User: Which surface does this antibody Fv cover on its target, a bAvd-like domain-containing protein from Eubacteriales?

Target: MQQEKFKVIGYIRNLINNVDKNLENFPKKDIEIKNRIRNSSYDLLELAYEANTTEDDGIKISIINKCIAKAKIIDFLVNLSYEKQIINNKRYIKFGESIDEIIKYLVGWKKSIKNQ

Starting Fv: VH: DVQLQESGPSLVKPSQTLSLTCSVTGDSISSKLTSWIRKFPGNRLEYMGFVYRDRLIDYNPSLKSRISITRDTSKNQYYLDLNSVTTEDTATYYCANKIPAYWGQGTLVTVSA VL: DIVLTQSPATLSVTPGNSVSLSCRASQSVGNYLHWYQQKSHESPRLLIKYASTRESGIPSRFSGSGSGTDFTLSINSVETEDFGMYFCQQTDQDPWTFGGGTKLEIK

A model of the two together, with the target as the first chain:
Amino acid sequence: MQQEKFKVIGYIRNLINNVDKNLENFPKKDIEIKNRIRNSSYDLLELAYEANTTEDDGIKISIINKCIAKAKIIDFLVNLSYEKQIINNKRYIKFGESIDEIIKYLVGWKKSIKNQ
Amino acid sequence: DVQLQESGPSLVKPSQTLSLTCSVTGDSISSKLTSWIRKFPGNRLEYMGFVYRDRLIDYNPSLKSRISITRDTSKNQYYLDLNSVTTEDTATYYCANKIPAYWGQGTLVTVSA
Amino acid sequence: DIVLTQSPATLSVTPGNSVSLSCRASQSVGNYLHWYQQKSHESPRLLIKYASTRESGIPSRFSGSGSGTDFTLSINSVETEDFGMYFCQQTDQDPWTFGGGTKLEIK
Repeated sequence: MQQEKFKVIGYIRNLINNVDKNLENFPKKDIEIKNRIRNSSYDLLELAYEANTTEDDGIKISIINKCIAKAKIIDFLVNLSYEKQIINNKRYIKFGESIDEIIKYLVGWKKSIKNQ
Repeated sequence: DVQLQESGPSLVKPSQTLSLTCSVTGDSISSKLTSWIRKFPGNRLEYMGFVYRDRLIDYNPSLKSRISITRDTSKNQYYLDLNSVTTEDTATYYCANKIPAYWGQGTLVTVSA
Repeated sequence: DIVLTQSPATLSVTPGNSVSLSCRASQSVGNYLHWYQQKSHESPRLLIKYASTRESGIPSRFSGSGSGTDFTLSINSVETEDFGMYFCQQTDQDPWTFGGGTKLEIK
């Protein structure tokens, strides 16, 4: 339980750092995709902190579901970036794997709360 | 908690197709990178290829026309077919997922007449 | 193909001492360089990803550094369970390639 939420926050912070360092060369016409990825990654961290500080389990689970939704939209935007040939194979895989880990630990965190 | 297990023949004759299965437990393969790696006698490792989300397929050019990696997400399995093998294909074959990889146990395949 | 040259081929060390293992790429791979450990009769285990990020569950005595062409895996205060083979891998350019390995053995 505690290890799952500790890991997910760390992975989200790492995603933010990787977005900042590795999503640089977007064409101007597609810059909104880059901005949306960055802003959604900030939102994701904020939601994860909010879930971590929330005591009511029902509300905590609701916030974790919002985290999962936010991670999925980031995943979509990464896929879109790859389809538009803006990011190459190595970045596509790097970000995809990072997002998969985040979703995995968010789901694990939710399950740990439901099982008490 | 994720486990990968290779299965298939340990002996294959030259000119035949080497067919291996990777069975994955503890996680779904549908959104994961699924790959095969082999280790030759003498500890040389070769990345054979991967499939990522059924969207990106990348094979080592040295194997290009001989290799096929396919997946069955309903069984949570993926497969290696390596055509027209020779004795130089003798190696320990590992399935792997993710990048960088989590590796299976490995299975030794000998190609001999 | 990008060639990864690992040195030394064999490194003998007394437990408790620190070591550094080298991996040099024939051309820049940015930070797309990873380290694996393979003990006898075991499968490789990921230690370090993207040059310097320790994989979850890997002891803090393992660390990675470098970028571009020169990379180092450091093991601070080697323990007896650390002996085995260490491989580097690049995933920057196709085909992905491995180094020849460094064998870490007891002195």

Reply: It covers a helical face with hydrophobic I93 near the middle. Around it lie basic K90, R91 and K94, and acidic D75, E83, E97, D100 and E101. The structures and binding effects are all predictions and may be mistaken. Numbering runs sequentially along each chain. Binder residues are labelled VH or VL, and the rest are the target's. Each mutant is compared with the parent sequence, the best design so far.

User: What does VH Y52W/VL S56G/VL D94N do?

Reply: It comes out behind in the prediction. In the parent sequence, VH Y52 rests against Y92 and I93, VL S56 hydrogen-bonds to K7, and VL D94 grazes N89. The mutant cannot be placed reliably, so its contacts are unknown and no single replacement can be blamed.

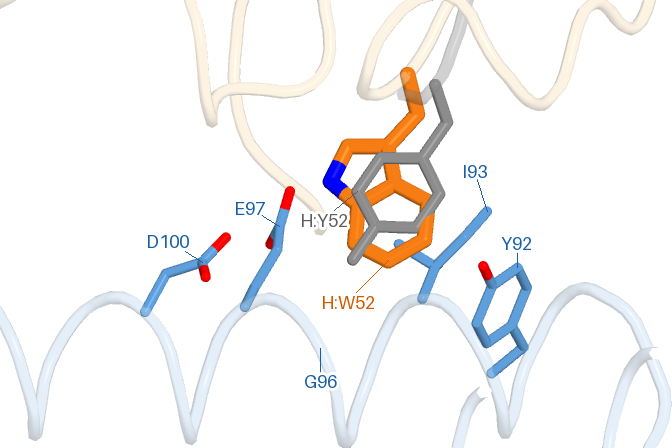
VH Y52W near Y92 and I93, with the old side chain gray, the new one orange and target residues blue. These views use one predicted model apiece and draw its polar contacts as dashes; only those that persist from model to model count as bonds in the text.

User: And VH L56S/VL S56N/VL W96F?

Reply: Computed binding goes down. VH L56 normally lies against N89 and I93, VL W96 against I93, and VL S56 bonds to K7. Smaller side chains around I93 may bury less of it, but the mutant's position is too uncertain to tell.

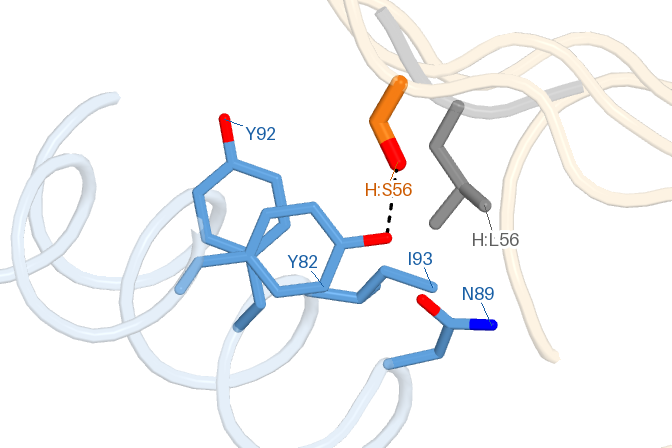
VH L56S beside target N89 and I93.

User: What about VL G30E?

Reply: Predicted affinity increases. The glycine in CDR-L1 has no lasting contact, whereas glutamate forms salt bridges with K90 and R91. A negative charge appears to suit this basic patch, and the replacement is kept.

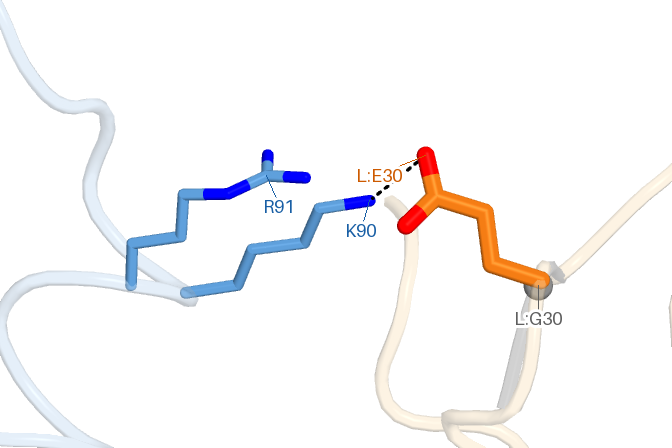
VL G30E with target K90 and R91.

User: How does VH S31R fare?

Reply: It is predicted to improve binding and is carried forward. Serine in CDR-H1 hydrogen-bonds to D100, while the longer, positive arginine pairs with both D75 and D100. VH R53 also trades a hydrogen bond to N79 for one to the G96 backbone, and VH K98 no longer sits near the like-charged K104. These shifts may contribute.

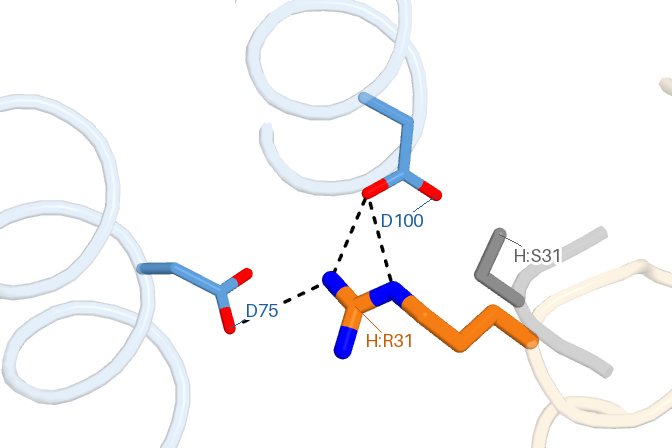
VH S31R with target D75 and D100.

User: What happens with VL Y32F?

Reply: This mutant comes out behind in the prediction. Either ring lies against K90 and K94, and elsewhere VH R53 gains contact with G96 and VL D94 a hydrogen bond to N89. The contacts do not explain the decline.

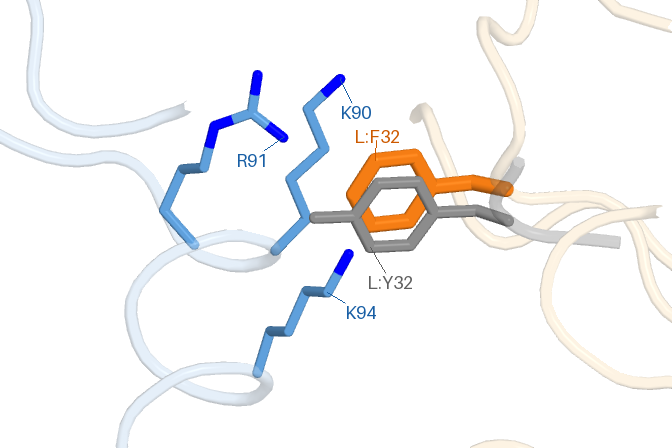
VL Y32F near target K90, R91 and K94.

User: And VH L33V/VH I99V/VL E30V?

Reply: Predicted affinity decreases. Both VH valines still touch I93, and the backbone bond from VH 99 to E97 survives. However, VL V30 cannot pair with K90 and R91, and VH R53 leaves D100 and G96 for N79. Lost charge pairing is a plausible cause, though the shorter VH side chains may matter too.

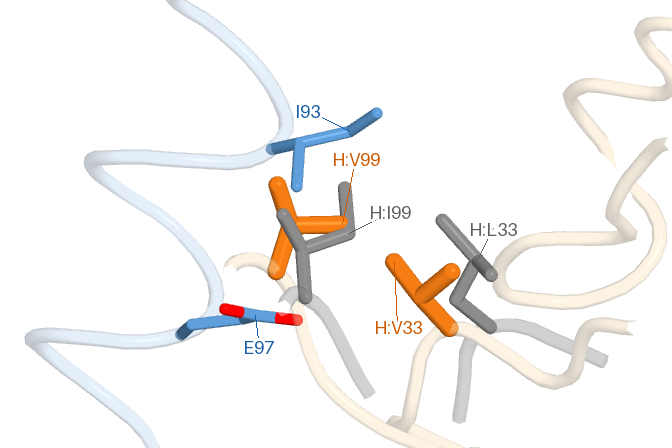
VH I99V/VH L33V near target I93 and E97.

User: What does VL Y32A/VL W96V do?

Reply: Computed binding goes down sharply. The tyrosine covers K90 and K94 and the tryptophan meets I93, but neither small substitute keeps a steady contact. VH R55 also slips off Y82 and Y92, and VL E30 loses R91. Removing both rings probably leaves the interface poorly filled.

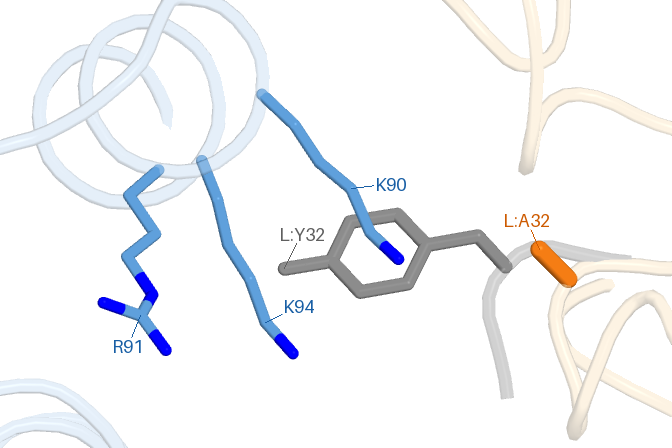
VL Y32A near target K90 and K94.

User: How about VL E30Q?

Reply: It is predicted to impair binding severely. Glutamine is about the size of glutamate but lacks the charge that pairs with K90 and R91. No dependable arrangement emerges for the mutant, yet this lone replacement suggests that the charge itself matters.

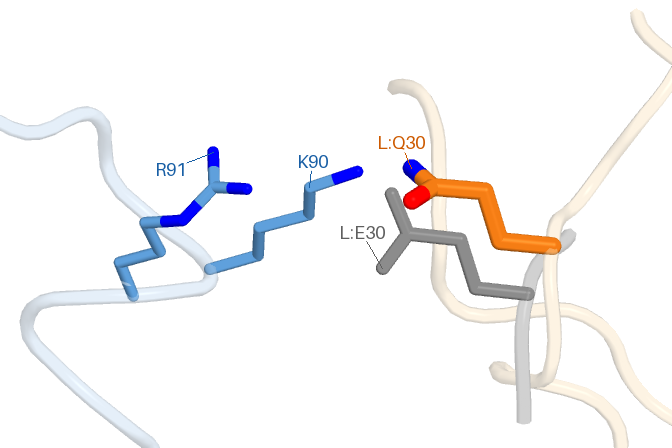
VL E30Q with target K90 and R91.

User: And VH A101K/VL N31D?

Reply: The pair comes out ahead in the prediction and is retained. VL N31 only brushes K94, whereas aspartate forms a salt bridge with it. VH 101 has no stable contact either way, and VH R55 loses its packing against Y82 and Y92. The new bridge is the likelier explanation, although it is not tested alone.

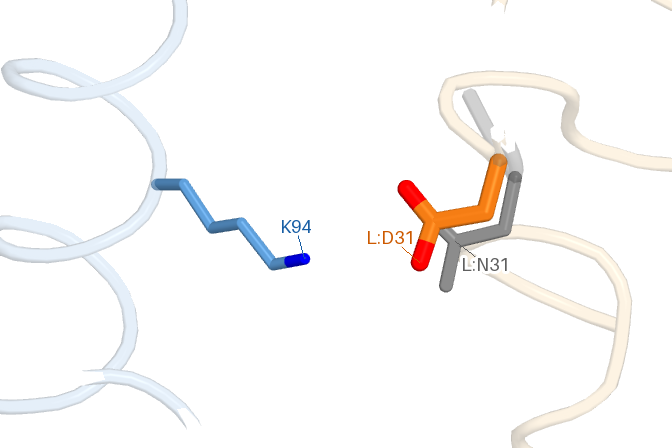
VL N31D beside target K94.

User: What about VL Y32S?

Reply: Predicted affinity decreases steeply. Serine hydrogen-bonds to K90 but gives up the ring's contact with K90 and K94. Lysines have long hydrocarbon stems, and covering them seems to be worth more than this polar bond.

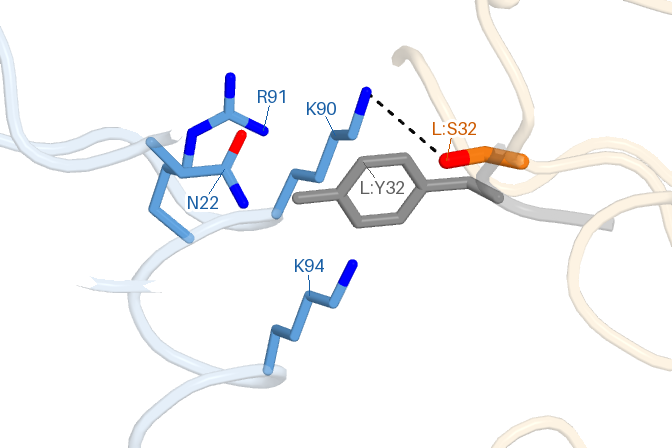
VL Y32S near target N22, K90 and K94.

User: How does VH K98G fare?

Reply: Computed binding goes up, so the glycine stays. This CDR-H3 lysine pairs with E101 in the starting design, but in the parent sequence it merely skims E97, as does glycine. The contacts leave the gain unexplained, though shedding a poorly paired charge might help.

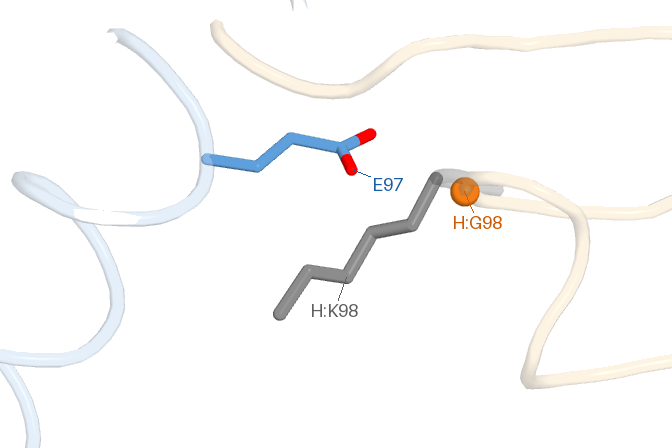
VH K98G beside target E97.

User: And VH R53Y/VL Y32R/VL T91S?

Reply: It comes out far behind in the prediction, with no trustworthy placement. VH R53 ordinarily pairs with D75 and D100 and bonds to G96, VL Y32 covers K90 and K94, and VL T91 grazes K90. The mutant removes a positive charge from the acidic patch and adds one at the basic patch, both plausibly harmful.

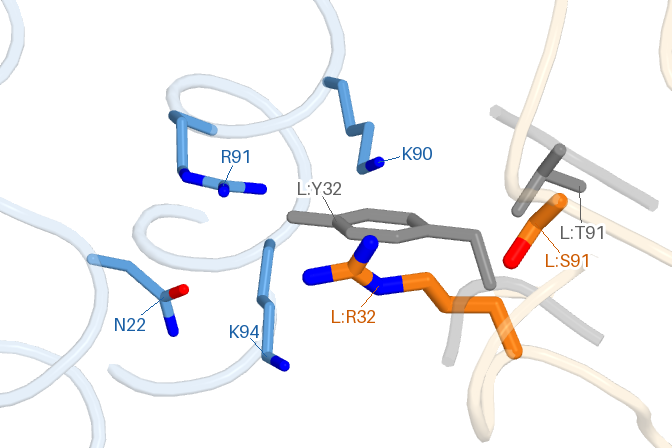
VL Y32R/VL T91S near target K90, R91 and K94.

User: What does VH Y52F/VH L56D do?

Reply: It is predicted to impair binding greatly. VH F52 keeps the tyrosine's contacts with Y92 and I93 and adds G96 and E97. At VH 56, leucine's contact with N89 and I93 gives way to an aspartate that touches and hydrogen-bonds to Y82. Uncovering I93 may be the cost, but neither replacement is isolated.

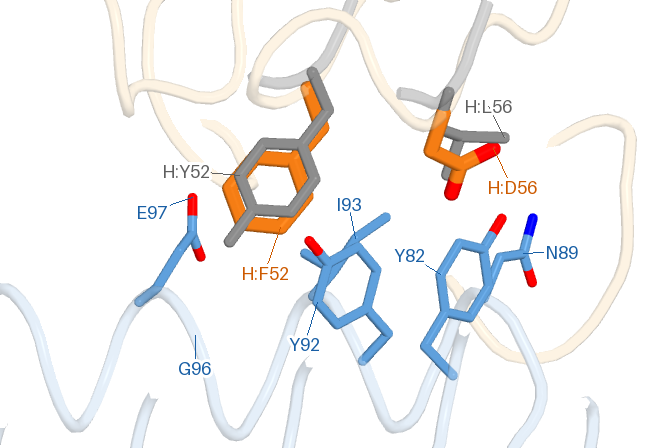
VH Y52F/VH L56D near target Y82, N89, Y92 and I93.

User: What about VH R31S/VL R54L/VL Q93S?

Reply: Computed binding is about unchanged, and the parent sequence stands. VH 31 drops its salt bridges to D75 and D100, keeping only a faint touch on D100, and VH R53 loses its G96 bond. Neither VL position engages the target before or after. Those replacements may compensate indirectly, or the arginine may matter less in this background.

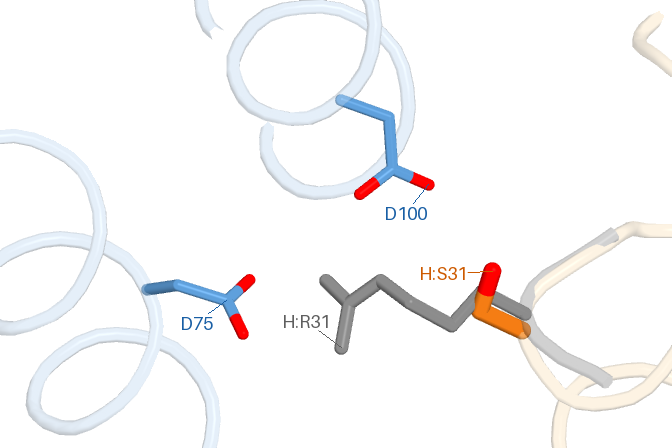
VH R31S with target D75 and D100.

User: And VL V29I/VL Y32F/VL D94N?

Reply: Predicted affinity increases, and all three are adopted. VL F32 covers K90 and K94 as tyrosine does, while VL 29 and VL 94 have no persistent contact in either form, so the contacts offer no explanation. VL Y32F alone comes out behind in the earlier prediction, suggesting that its companions or the changed parent sequence make the difference.

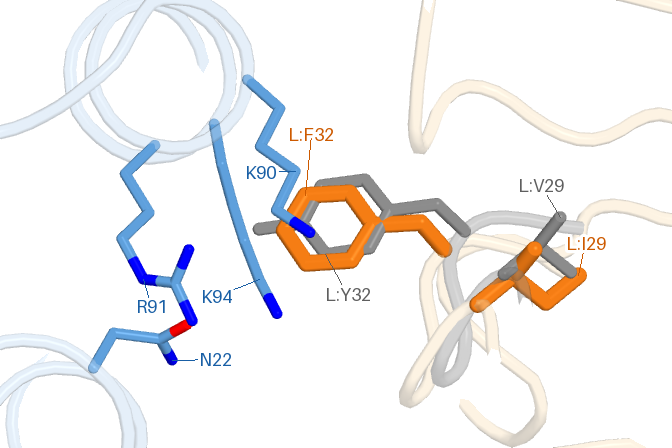
VL Y32F/VL V29I near target K90, R91 and K94.

User: How does VH Y102Q fare?

Reply: It comes out roughly level in the prediction and is not kept. Tyrosine just reaches K104, and glutamine makes no regular contact. This edge of CDR-H3 seems to contribute little.

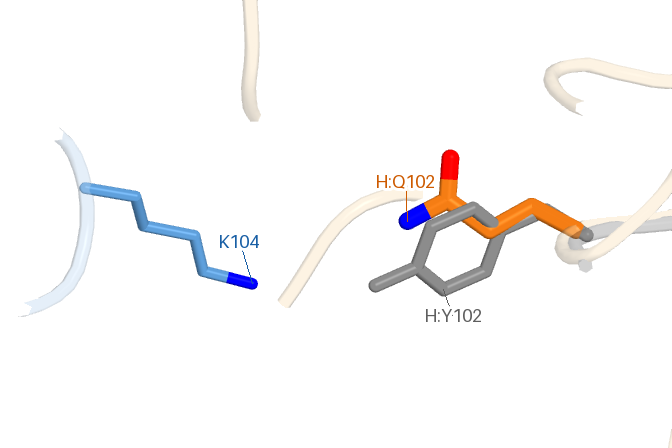
VH Y102Q near target K104.

User: What happens with VH G98K/VL F32L?

Reply: Computed binding goes down a long way. The restored lysine only brushes E97 and, unlike glycine, E101. VL L32 keeps K90 but loses the ring's contact with K94. Both may hurt, since the mutant reverses a favorable replacement and covers less of the basic patch.

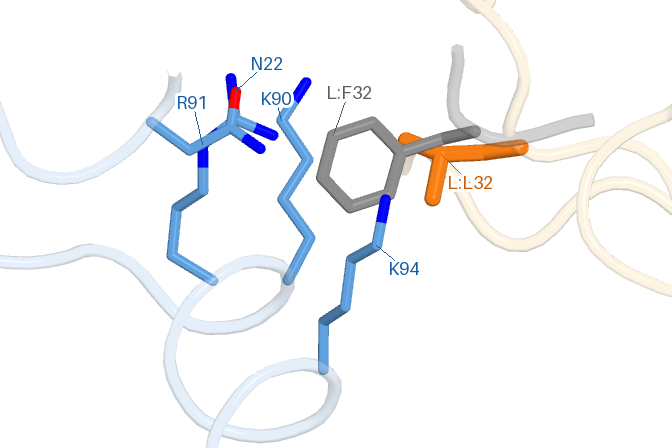
VL F32L near target K90 and K94.

User: Which design is best overall?

Reply: The one combining VH S31R/K98G/A101K with VL V29I/G30E/N31D/Y32F/D94N. It comes out far ahead of the start in the prediction, with a confidently modelled interface.

Final Fv: VH: DVQLQESGPSLVKPSQTLSLTCSVTGDSISRKLTSWIRKFPGNRLEYMGFVYRDRLIDYNPSLKSRISITRDTSKNQYYLDLNSVTTEDTATYYCANGIPKYWGQGTLVTVSA VL: DIVLTQSPATLSVTPGNSVSLSCRASQSIEDFLHWYQQKSHESPRLLIKYASTRESGIPSRFSGSGSGTDFTLSINSVETEDFGMYFCQQTDQNPWTFGGGTKLEIK

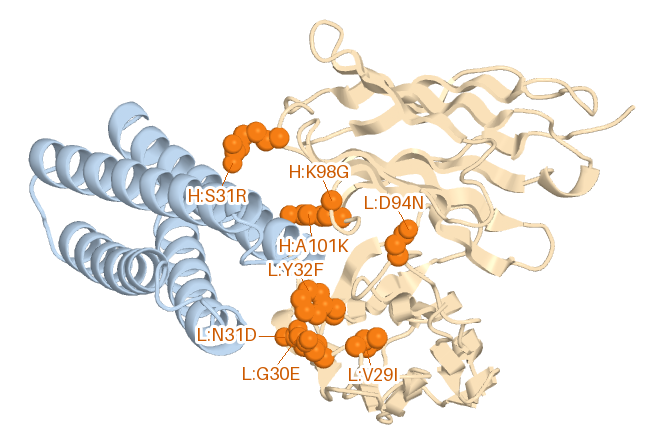
The final complex, with the target pale blue, the binder pale orange and side chains that differ from the start as orange spheres.

User: So what does this target want from a binder?

Reply: The predictions favor a hydrophobic center flanked by complementary charges. VH L33, VH F50, VH Y52, VH L56 and VL W96 surround I93. Mutants that shrink this group fare worse, though always with several replacements at once.

At K90, R91 and K94, they favor acidic side chains, most clearly VL E30, alongside VL D31 and VL D92, plus an aromatic ring at VL 32. On the acidic side, VH R53 and the seemingly less essential VH R31 pair with D75 and D100, VH R55 with E83, and VL K49 with E101. Glycine is preferred to lysine at VH 98.

The changes to avoid are neutralizing VL E30, giving up the ring at VL 32, and exchanging hydrophobic cover of I93 for small or charged side chains.